How does an antibody grip a surface that is both charged and greasy? This site on Arabidopsis SWAP1 (SUPPRESSOR-OF-WHITE-APRICOT/SURP RNA-binding domain containing protein 1) mixes basic, acidic and aromatic side chains, mostly on helices. Covering the rings can pay, but burying a charge without a partner is costly.

The target sequence: LPADVAMELNGVLGNLNGTKESIKSAKIWFMQRSPFAPALAEALRDRVFAMDDSDRQMHIVYLANDILFDSLQRRTNLHEFDNEALAFRPILGSMLGRIYHFPQNKEENQSRLEKILQFWASKEVFDQDTISSLEKEMKSGP

The starting antibody Fv: VH: QVQLQESGPGLVKPSQTLSLTCTVSGYSFTDYYIHWVRQAPGQGLEWMGSINPSGGSTSYNQKFKDRLTISKDTSKNQVVLTMTNMDPVDTATYYCARDLYFGEYYFDYWGHGTLVTVSS VL: DIVMTQTPLSLPVTPGEPASISCRASQSVSSYLAWYQQKPGQAPRLLIYDASNRATGIPPRFSGSGYGTDFTLTINNIESEDAAYYFCQQRDNWPYTFGEGTKVEIK

Predicted structure:
Amino acid sequence: LPADVAMELNGVLGNLNGTKESIKSAKIWFMQRSPFAPALAEALRDRVFAMDDSDRQMHIVYLANDILFDSLQRRTNLHEFDNEALAFRPILGSMLGRIYHFPQNKEENQSRLEKILQFWASKEVFDQDTISSLEKEMKSGP
Amino acid sequence: QVQLQESGPGLVKPSQTLSLTCTVSGYSFTDYYIHWVRQAPGQGLEWMGSINPSGGSTSYNQKFKDRLTISKDTSKNQVVLTMTNMDPVDTATYYCARDLYFGEYYFDYWGHGTLVTVSS
Amino acid sequence: DIVMTQTPLSLPVTPGEPASISCRASQSVSSYLAWYQQKPGQAPRLLIYDASNRATGIPPRFSGSGYGTDFTLTINNIESEDAAYYFCQQRDNWPYTFGEGTKVEIK
Repeated sequence: LPADVAMELNGVLGNLNGTKESIKSAKIWFMQRSPFAPALAEALRDRVFAMDDSDRQMHIVYLANDILFDSLQRRTNLHEFDNEALAFRPILGSMLGRIYHFPQNKEENQSRLEKILQFWASKEVFDQDTISSLEKEMKSGP
Repeated sequence: QVQLQESGPGLVKPSQTLSLTCTVSGYSFTDYYIHWVRQAPGQGLEWMGSINPSGGSTSYNQKFKDRLTISKDTSKNQVVLTMTNMDPVDTATYYCARDLYFGEYYFDYWGHGTLVTVSS
Repeated sequence: DIVMTQTPLSLPVTPGEPASISCRASQSVSSYLAWYQQKPGQAPRLLIYDASNRATGIPPRFSGSGYGTDFTLTINNIESEDAAYYFCQQRDNWPYTFGEGTKVEIK
């Protein structure tokens, strides 16, 4: 990940504050850098691991959700994952697991994460086998 | 059953402060944004602002930012709109509406609205 | 602020026939556009989200299309219960703004 892109990412994540506007702005920035999506997704996962605040961790999950939904609407083949879905798939299990087991707001966040997985299943962001794998990894921990 | 219900005074005098409450039920309070939208008699809809009840972050239409506060009481499943210095042009039906904060950015359930008349 | 312009503002219709309402944004809103129905004395009801997706429980005679600045709500096979005001709303940028509304009336 280029140093200038990494510095920009730090600024973008510093501006996430739980409003829909801040999450949308971050998503727009991310989608403009689609060729870097795998490295950026890994950086988002790494940031969630470094955070000590589950509210800010959840903001990153909502950002990932917004990115995945935007990319889903652009998917050209229903039987293939789009670029962003492919970029997030390898890191989502551990990212969600970090939050699932985090002590702050644990019960609320566990419920939210389970609902988000069911939402992704219902909208076919990922296939059911992928959702089942993500849920297993999330619950078994980081 | 998802329900949103606005409550508050139907009549307010000019220059006074309006306080409206949106009480929600049938879903987890902290899972959805709550927005306030008003509609003057015979007019269109105007978005006023919103709150994320999972931390209290707010967004306001700049038109109202100096007079409008949106706050929450998680223990009562309530969102409160407070608007100072009311004027007869603020006469409107005030709605609260919920908004899914992942995936879909549209108001799927609305309250029934409460008419607020501002007059002497 | 993004201005949402609806045409027509009044639309007399005959049951059984199609009707179309246009919504134009002053700048691109991508697909972040919703349509609502509002009957007198009632709160708005969501019909279409993301420009073209029907909300839960909305009959298939309602459809939406468009992208960017030009959007259309189509009501096929108008029924008498469809008499109402119809509003578009953009959610691309705040403040979120609504169109002026179109009054659909049965002739």

Every structure here is predicted, and every outcome comes from comparing computed interfaces, with nothing measured. Residues are numbered sequentially along each chain. Each mutant builds on the best design so far, the incumbent.

Do heavy Y33W and light R91Y do anything to binding at all? Not really: the prediction is neutral, and the starting design stays. The tryptophan still rests against target T19 and K20 but loses tyrosine's hydrogen bonds to the target backbone. New contacts from heavy L100 and E104 may compensate. Light 91 has no steady partner either way.

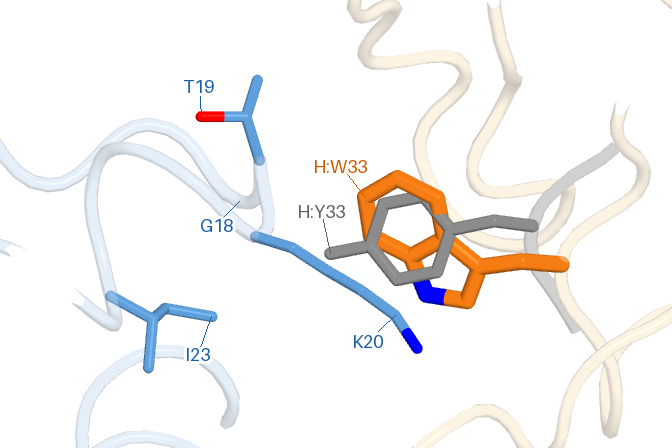
Heavy Y33W, with the old side chain gray, the new one orange, and target G18, T19 and K20 blue. The close-ups each come from a single predicted structure, whose polar contacts are dashed; some don't hold up in repeat predictions, and the text doesn't count them.

Do heavy D99E and light R91Y leave affinity unchanged? No, predicted affinity rises slightly, making this the incumbent. The longer acid keeps the salt bridge to target K20. Elsewhere, heavy Y101 reaches target R112, while heavy E104 loses its bridge to target K123. These contacts don't clearly explain the gain.

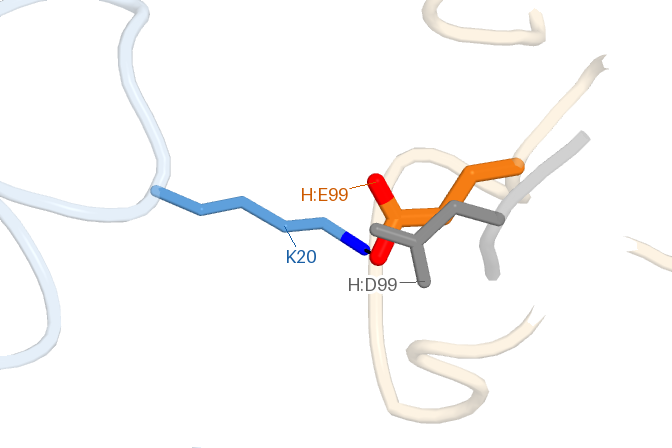
Heavy D99E beside target K20.

How is binding affected by heavy S54D, G55S and E99D? Very negatively, in the prediction, so the incumbent stays. The mutant cannot be placed reliably on the target. Heavy S54 had hydrogen-bonded to target D55, so an acid there might be repelled, though that mutation isn't isolated.

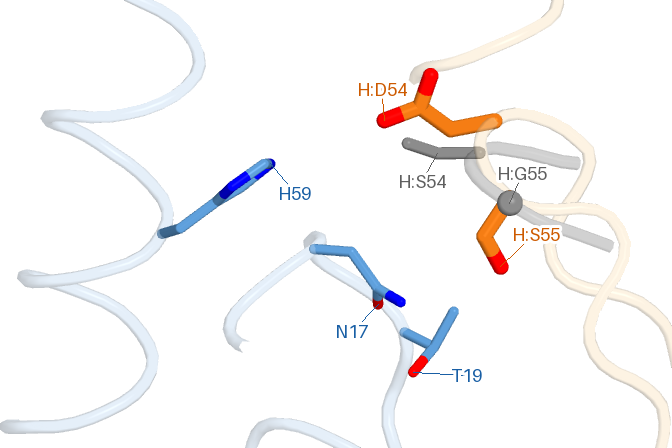
Heavy S54D and G55S near target N17, T19 and H59, with the old binder laid onto the new pose.

If we make heavy E99D and F102W, do we lose affinity? No, we are predicted to gain it, and both carry forward. Aspartate still pairs with target K20. The larger ring keeps target Y62, K115, I116 and F119 and adds N65, while light W94 gains a hydrogen bond to target E21. Either mutation could be responsible.

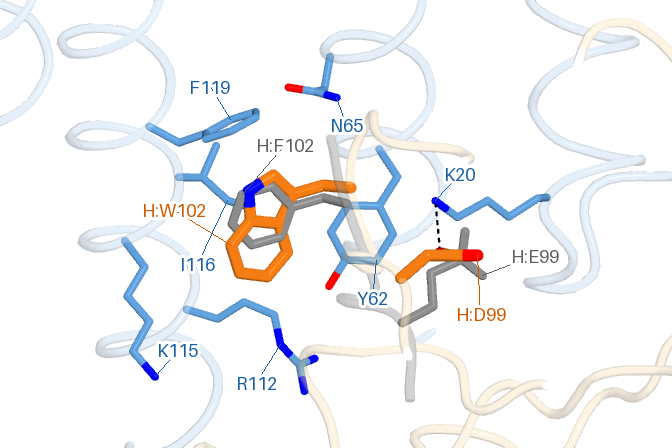
Heavy F102W and E99D with target K20, Y62, N65 and F119.

Do heavy W102F and light N93D leave binding better or worse than the incumbent's? Neither: modelled binding is about equal, and neither is kept. Phenylalanine covers the same patch apart from target K115, and light 93 only grazes target K24 before and after. Tryptophan's extra bulk looks dispensable.

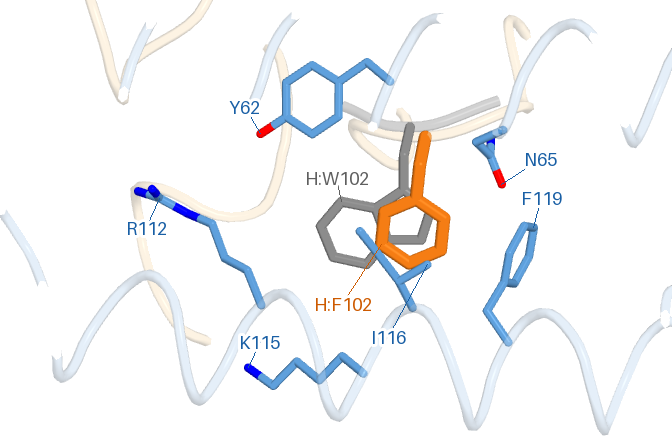
Heavy W102F against target Y62, K115, I116 and F119.

Does pairing heavy W102F with light W94Y change binding at all? Yes, it weakens predicted binding, so the pair is dropped. Heavy 102 loses target N65, and light 94 still touches target E21 but without a hydrogen bond. That bond also vanishes in the previous, neutral mutant, so its loss alone is a poor explanation.

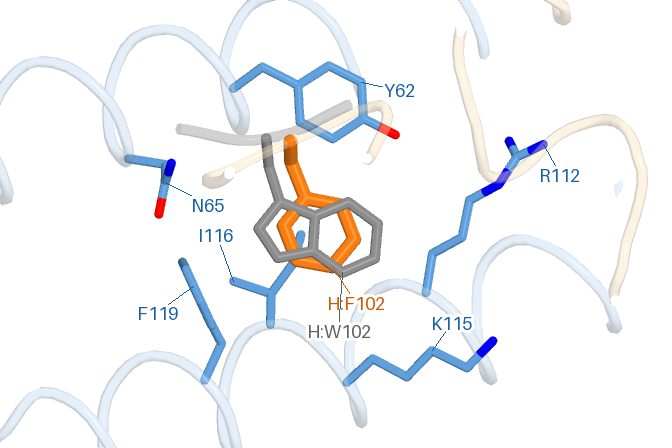
Heavy W102F near target Y62, N65 and F119.

Do heavy S50D and W102F leave affinity intact? Yes, computed affinity holds, as does the incumbent. The new acid finds no lasting partner, and phenylalanine reaches every target residue that tryptophan did, again suggesting that the smaller ring suffices.

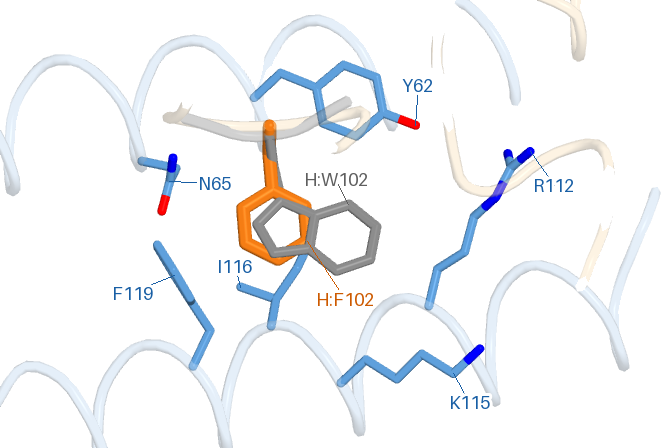
Heavy W102F among target Y62, N65, K115, I116 and F119.

How is binding affected by heavy Y101F and W102F? Positively, by prediction, and this mutant takes over. Tyrosine at heavy 101 lay against only target Y62; phenylalanine also meets R112, K115 and I116. Shedding the hydroxyl probably lets the ring settle among nonpolar groups, including the carbon stems of arginine and lysine. Since W102F has accompanied no earlier gain, Y101F is the likelier cause.

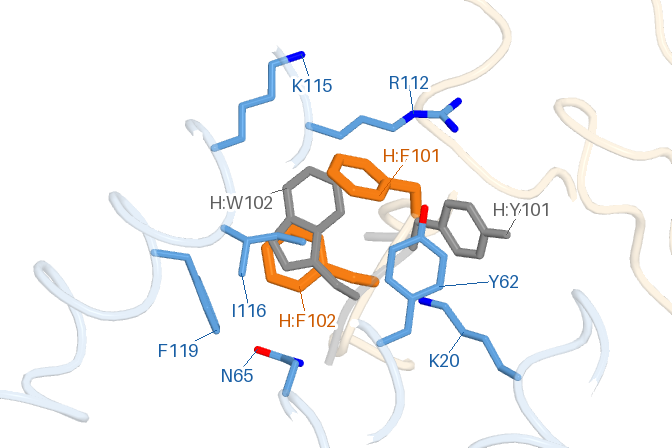
Heavy Y101F and W102F with target Y62, R112, K115, I116 and F119.

If we make heavy F101Y and light D92E, do we lose affinity? Yes, predicted affinity falls, and both are discarded. The glutamate preserves aspartate's bonds to target K24. The tyrosine hydrogen-bonds to the backbone of target R112 but gives up K115 and I116, apparently a poor trade.

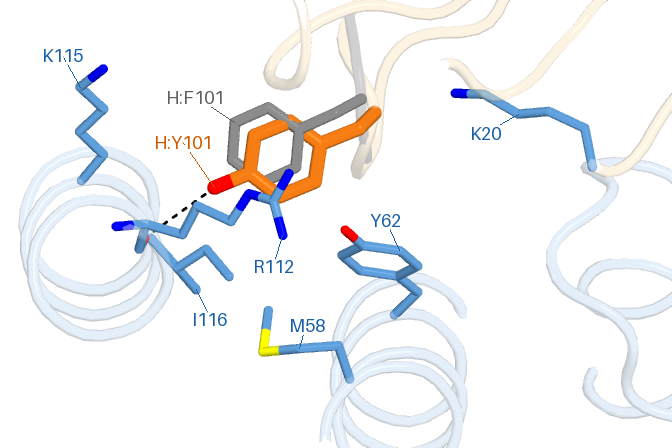
Heavy F101Y near target M58, Y62, R112 and I116.

Is binding better or worse with heavy F101Y and light W94F? Worse, as modelled, so the incumbent stands. Tyrosine again lets go of target K115 and I116, and the smaller ring at light 94 keeps target K20 and E21 but misses K24. Both losses may contribute.

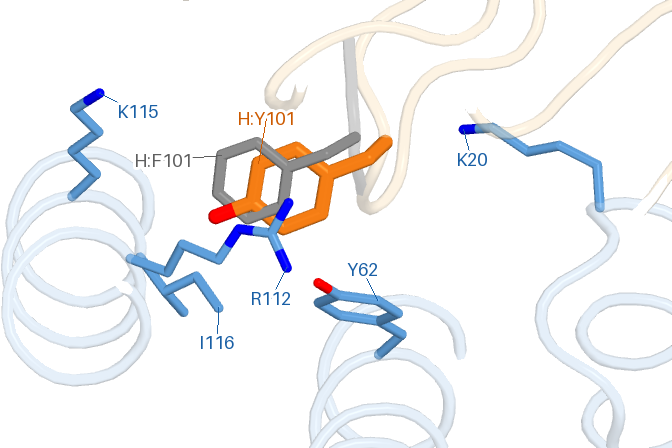
Heavy F101Y beside target Y62, R112, K115 and I116.

Do heavy F101Y and light W94L do anything to binding? Yes, they are predicted to weaken it greatly, and neither survives. Heavy 101 retains only target Y62, light 94 retains only target E21, and other heavy-chain contacts slip. The steeper fall than with W94F suggests that light 94 needs a broad aromatic face.

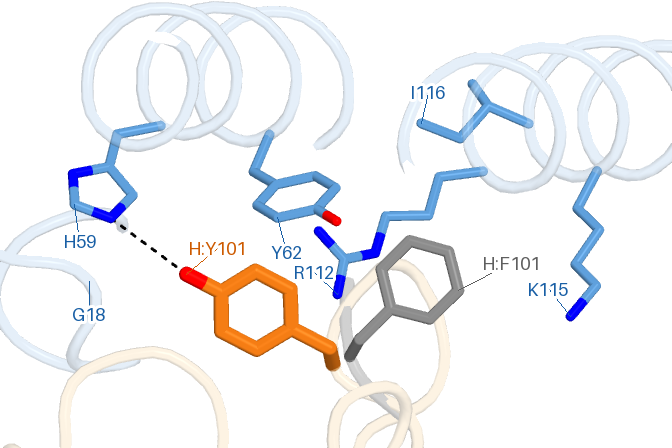
Heavy F101Y with target H59, Y62, R112 and I116.

Do heavy N52Q, S54R and E104Q leave affinity where it was? No, expected affinity increases, and all three carry forward. Serine had hydrogen-bonded to target R112; arginine forms salt bridges with target D55 and E108 and hydrogen bonds with target S54 and N109. That network plausibly outweighs sitting near the positive R112 and losing heavy 52's hydrogen bond to target G18. Heavy 104 keeps its backbone bond to target K20.

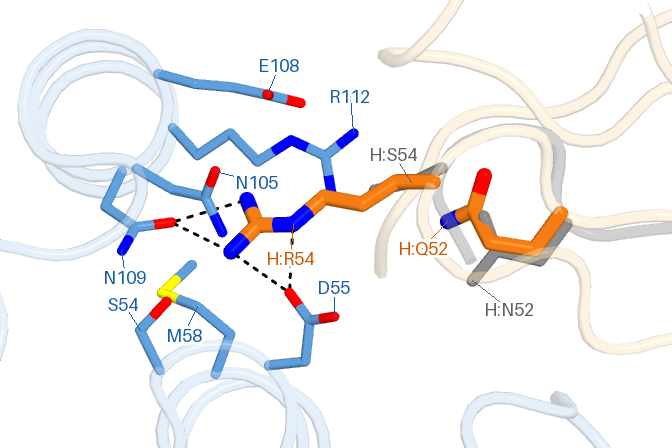
Heavy S54R and N52Q with target D55, E108, N109 and R112.

How is binding affected by heavy S28D and S57Q plus light N53D, D92E and W94F? Positively, though the predicted gain is slight, and this becomes the incumbent. Light D53 gains a salt bridge to target K123, light Y32 and D50 meet target F69, and Y32 bonds to target D70. Against that, light 92 and 94 loosen their hold on target K24, and heavy 57 touches target N17 without its former hydrogen bond. Heavy 28 remains unengaged. No single mutation can claim the credit.

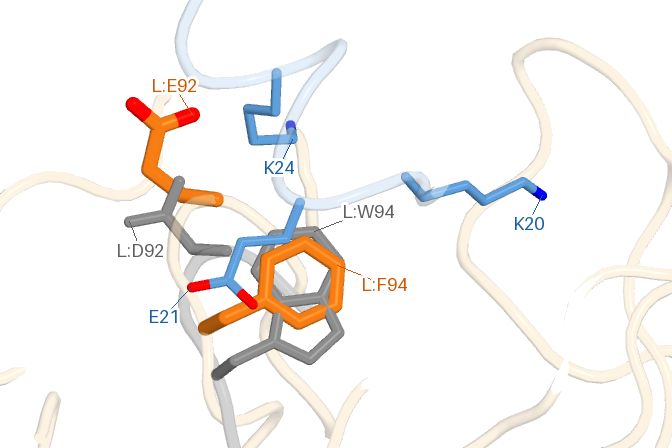
Light W94F and D92E beside target K20, E21 and K24.

If we make heavy Q52N and G103S, do we lose affinity? No, modelled affinity is about the same, so the incumbent remains. Asparagine restores the hydrogen bond to target G18's backbone. Heavy 103, previously just brushing the target, now touches F119 and bonds through its backbone to K20. Heavy Q104 loses its own bond to that lysine, so the changes may cancel.

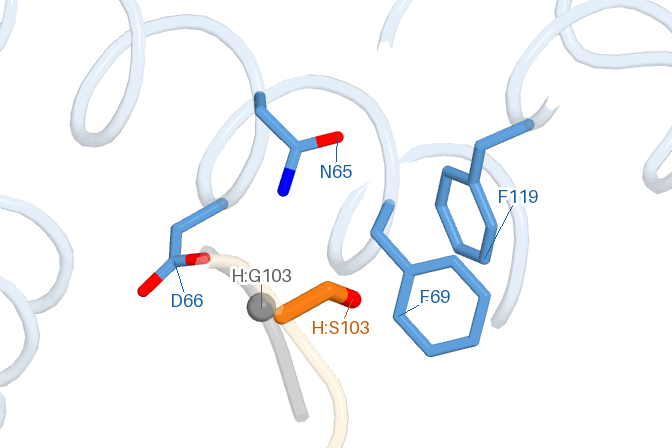
Heavy G103S near target N65, D66, F69 and F119.

Do heavy Q57Y, L100W and F101I leave binding better or worse? Worse, in the prediction, and they are set aside. Heavy 57 still touches target N17 and heavy W100 adds target F119, but isoleucine misses target K115 and I116. Heavy R54 also loses target E108 and N109. Either loss could outweigh the hydrogen bonds gained elsewhere.

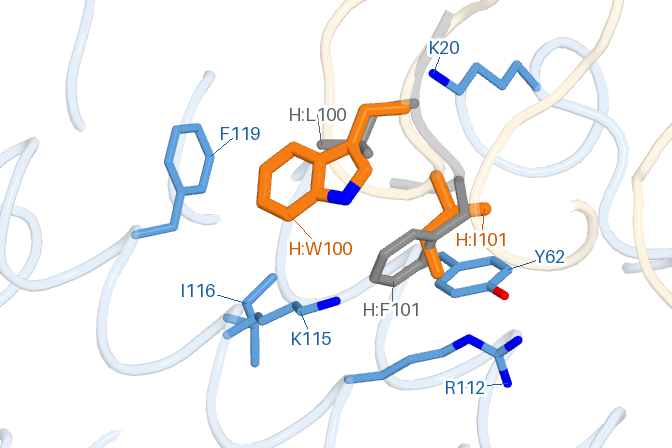
Heavy F101I and L100W with target Y62, K115, I116 and F119.

The best design overall carries heavy S28D, N52Q, S54R, S57Q, Y101F and E104Q with light N53D, R91Y, D92E and W94F. Its interface is modelled with confidence, and it is predicted to bind far better than the start.

Its sequence: VH: QVQLQESGPGLVKPSQTLSLTCTVSGYDFTDYYIHWVRQAPGQGLEWMGSIQPRGGQTSYNQKFKDRLTISKDTSKNQVVLTMTNMDPVDTATYYCARDLFFGQYYFDYWGHGTLVTVSS VL: DIVMTQTPLSLPVTPGEPASISCRASQSVSSYLAWYQQKPGQAPRLLIYDASDRATGIPPRFSGSGYGTDFTLTINNIESEDAAYYFCQQYENFPYTFGEGTKVEIK

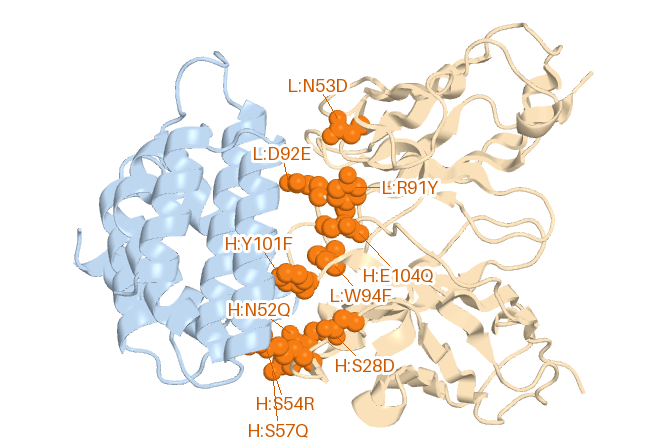
The final complex, with the target pale blue, the binder pale orange, and side chains that differ from the start as orange spheres.

So what does SWAP1 want? The predictions favor an aromatic pair at heavy 101 and 102, covering the target's patch around Y62, I116 and F119. Heavy 101 does best as phenylalanine, while 102 accepts phenylalanine or tryptophan. Target K20 is held by an acid of either length at heavy 99, with rings at heavy 33 and 105 alongside. Light 94 suits tryptophan, or phenylalanine in the final combination, against target K20 and E21.

Around that core, the favored designs match charges: arginine at heavy 54 for target D55 and E108 and, more tentatively, aspartate at light 53 for target K123. Although each was tried only alongside other mutations, the predictions argue against tyrosine or isoleucine at heavy 101, an acid at heavy 54, and leucine or perhaps tyrosine at light 94.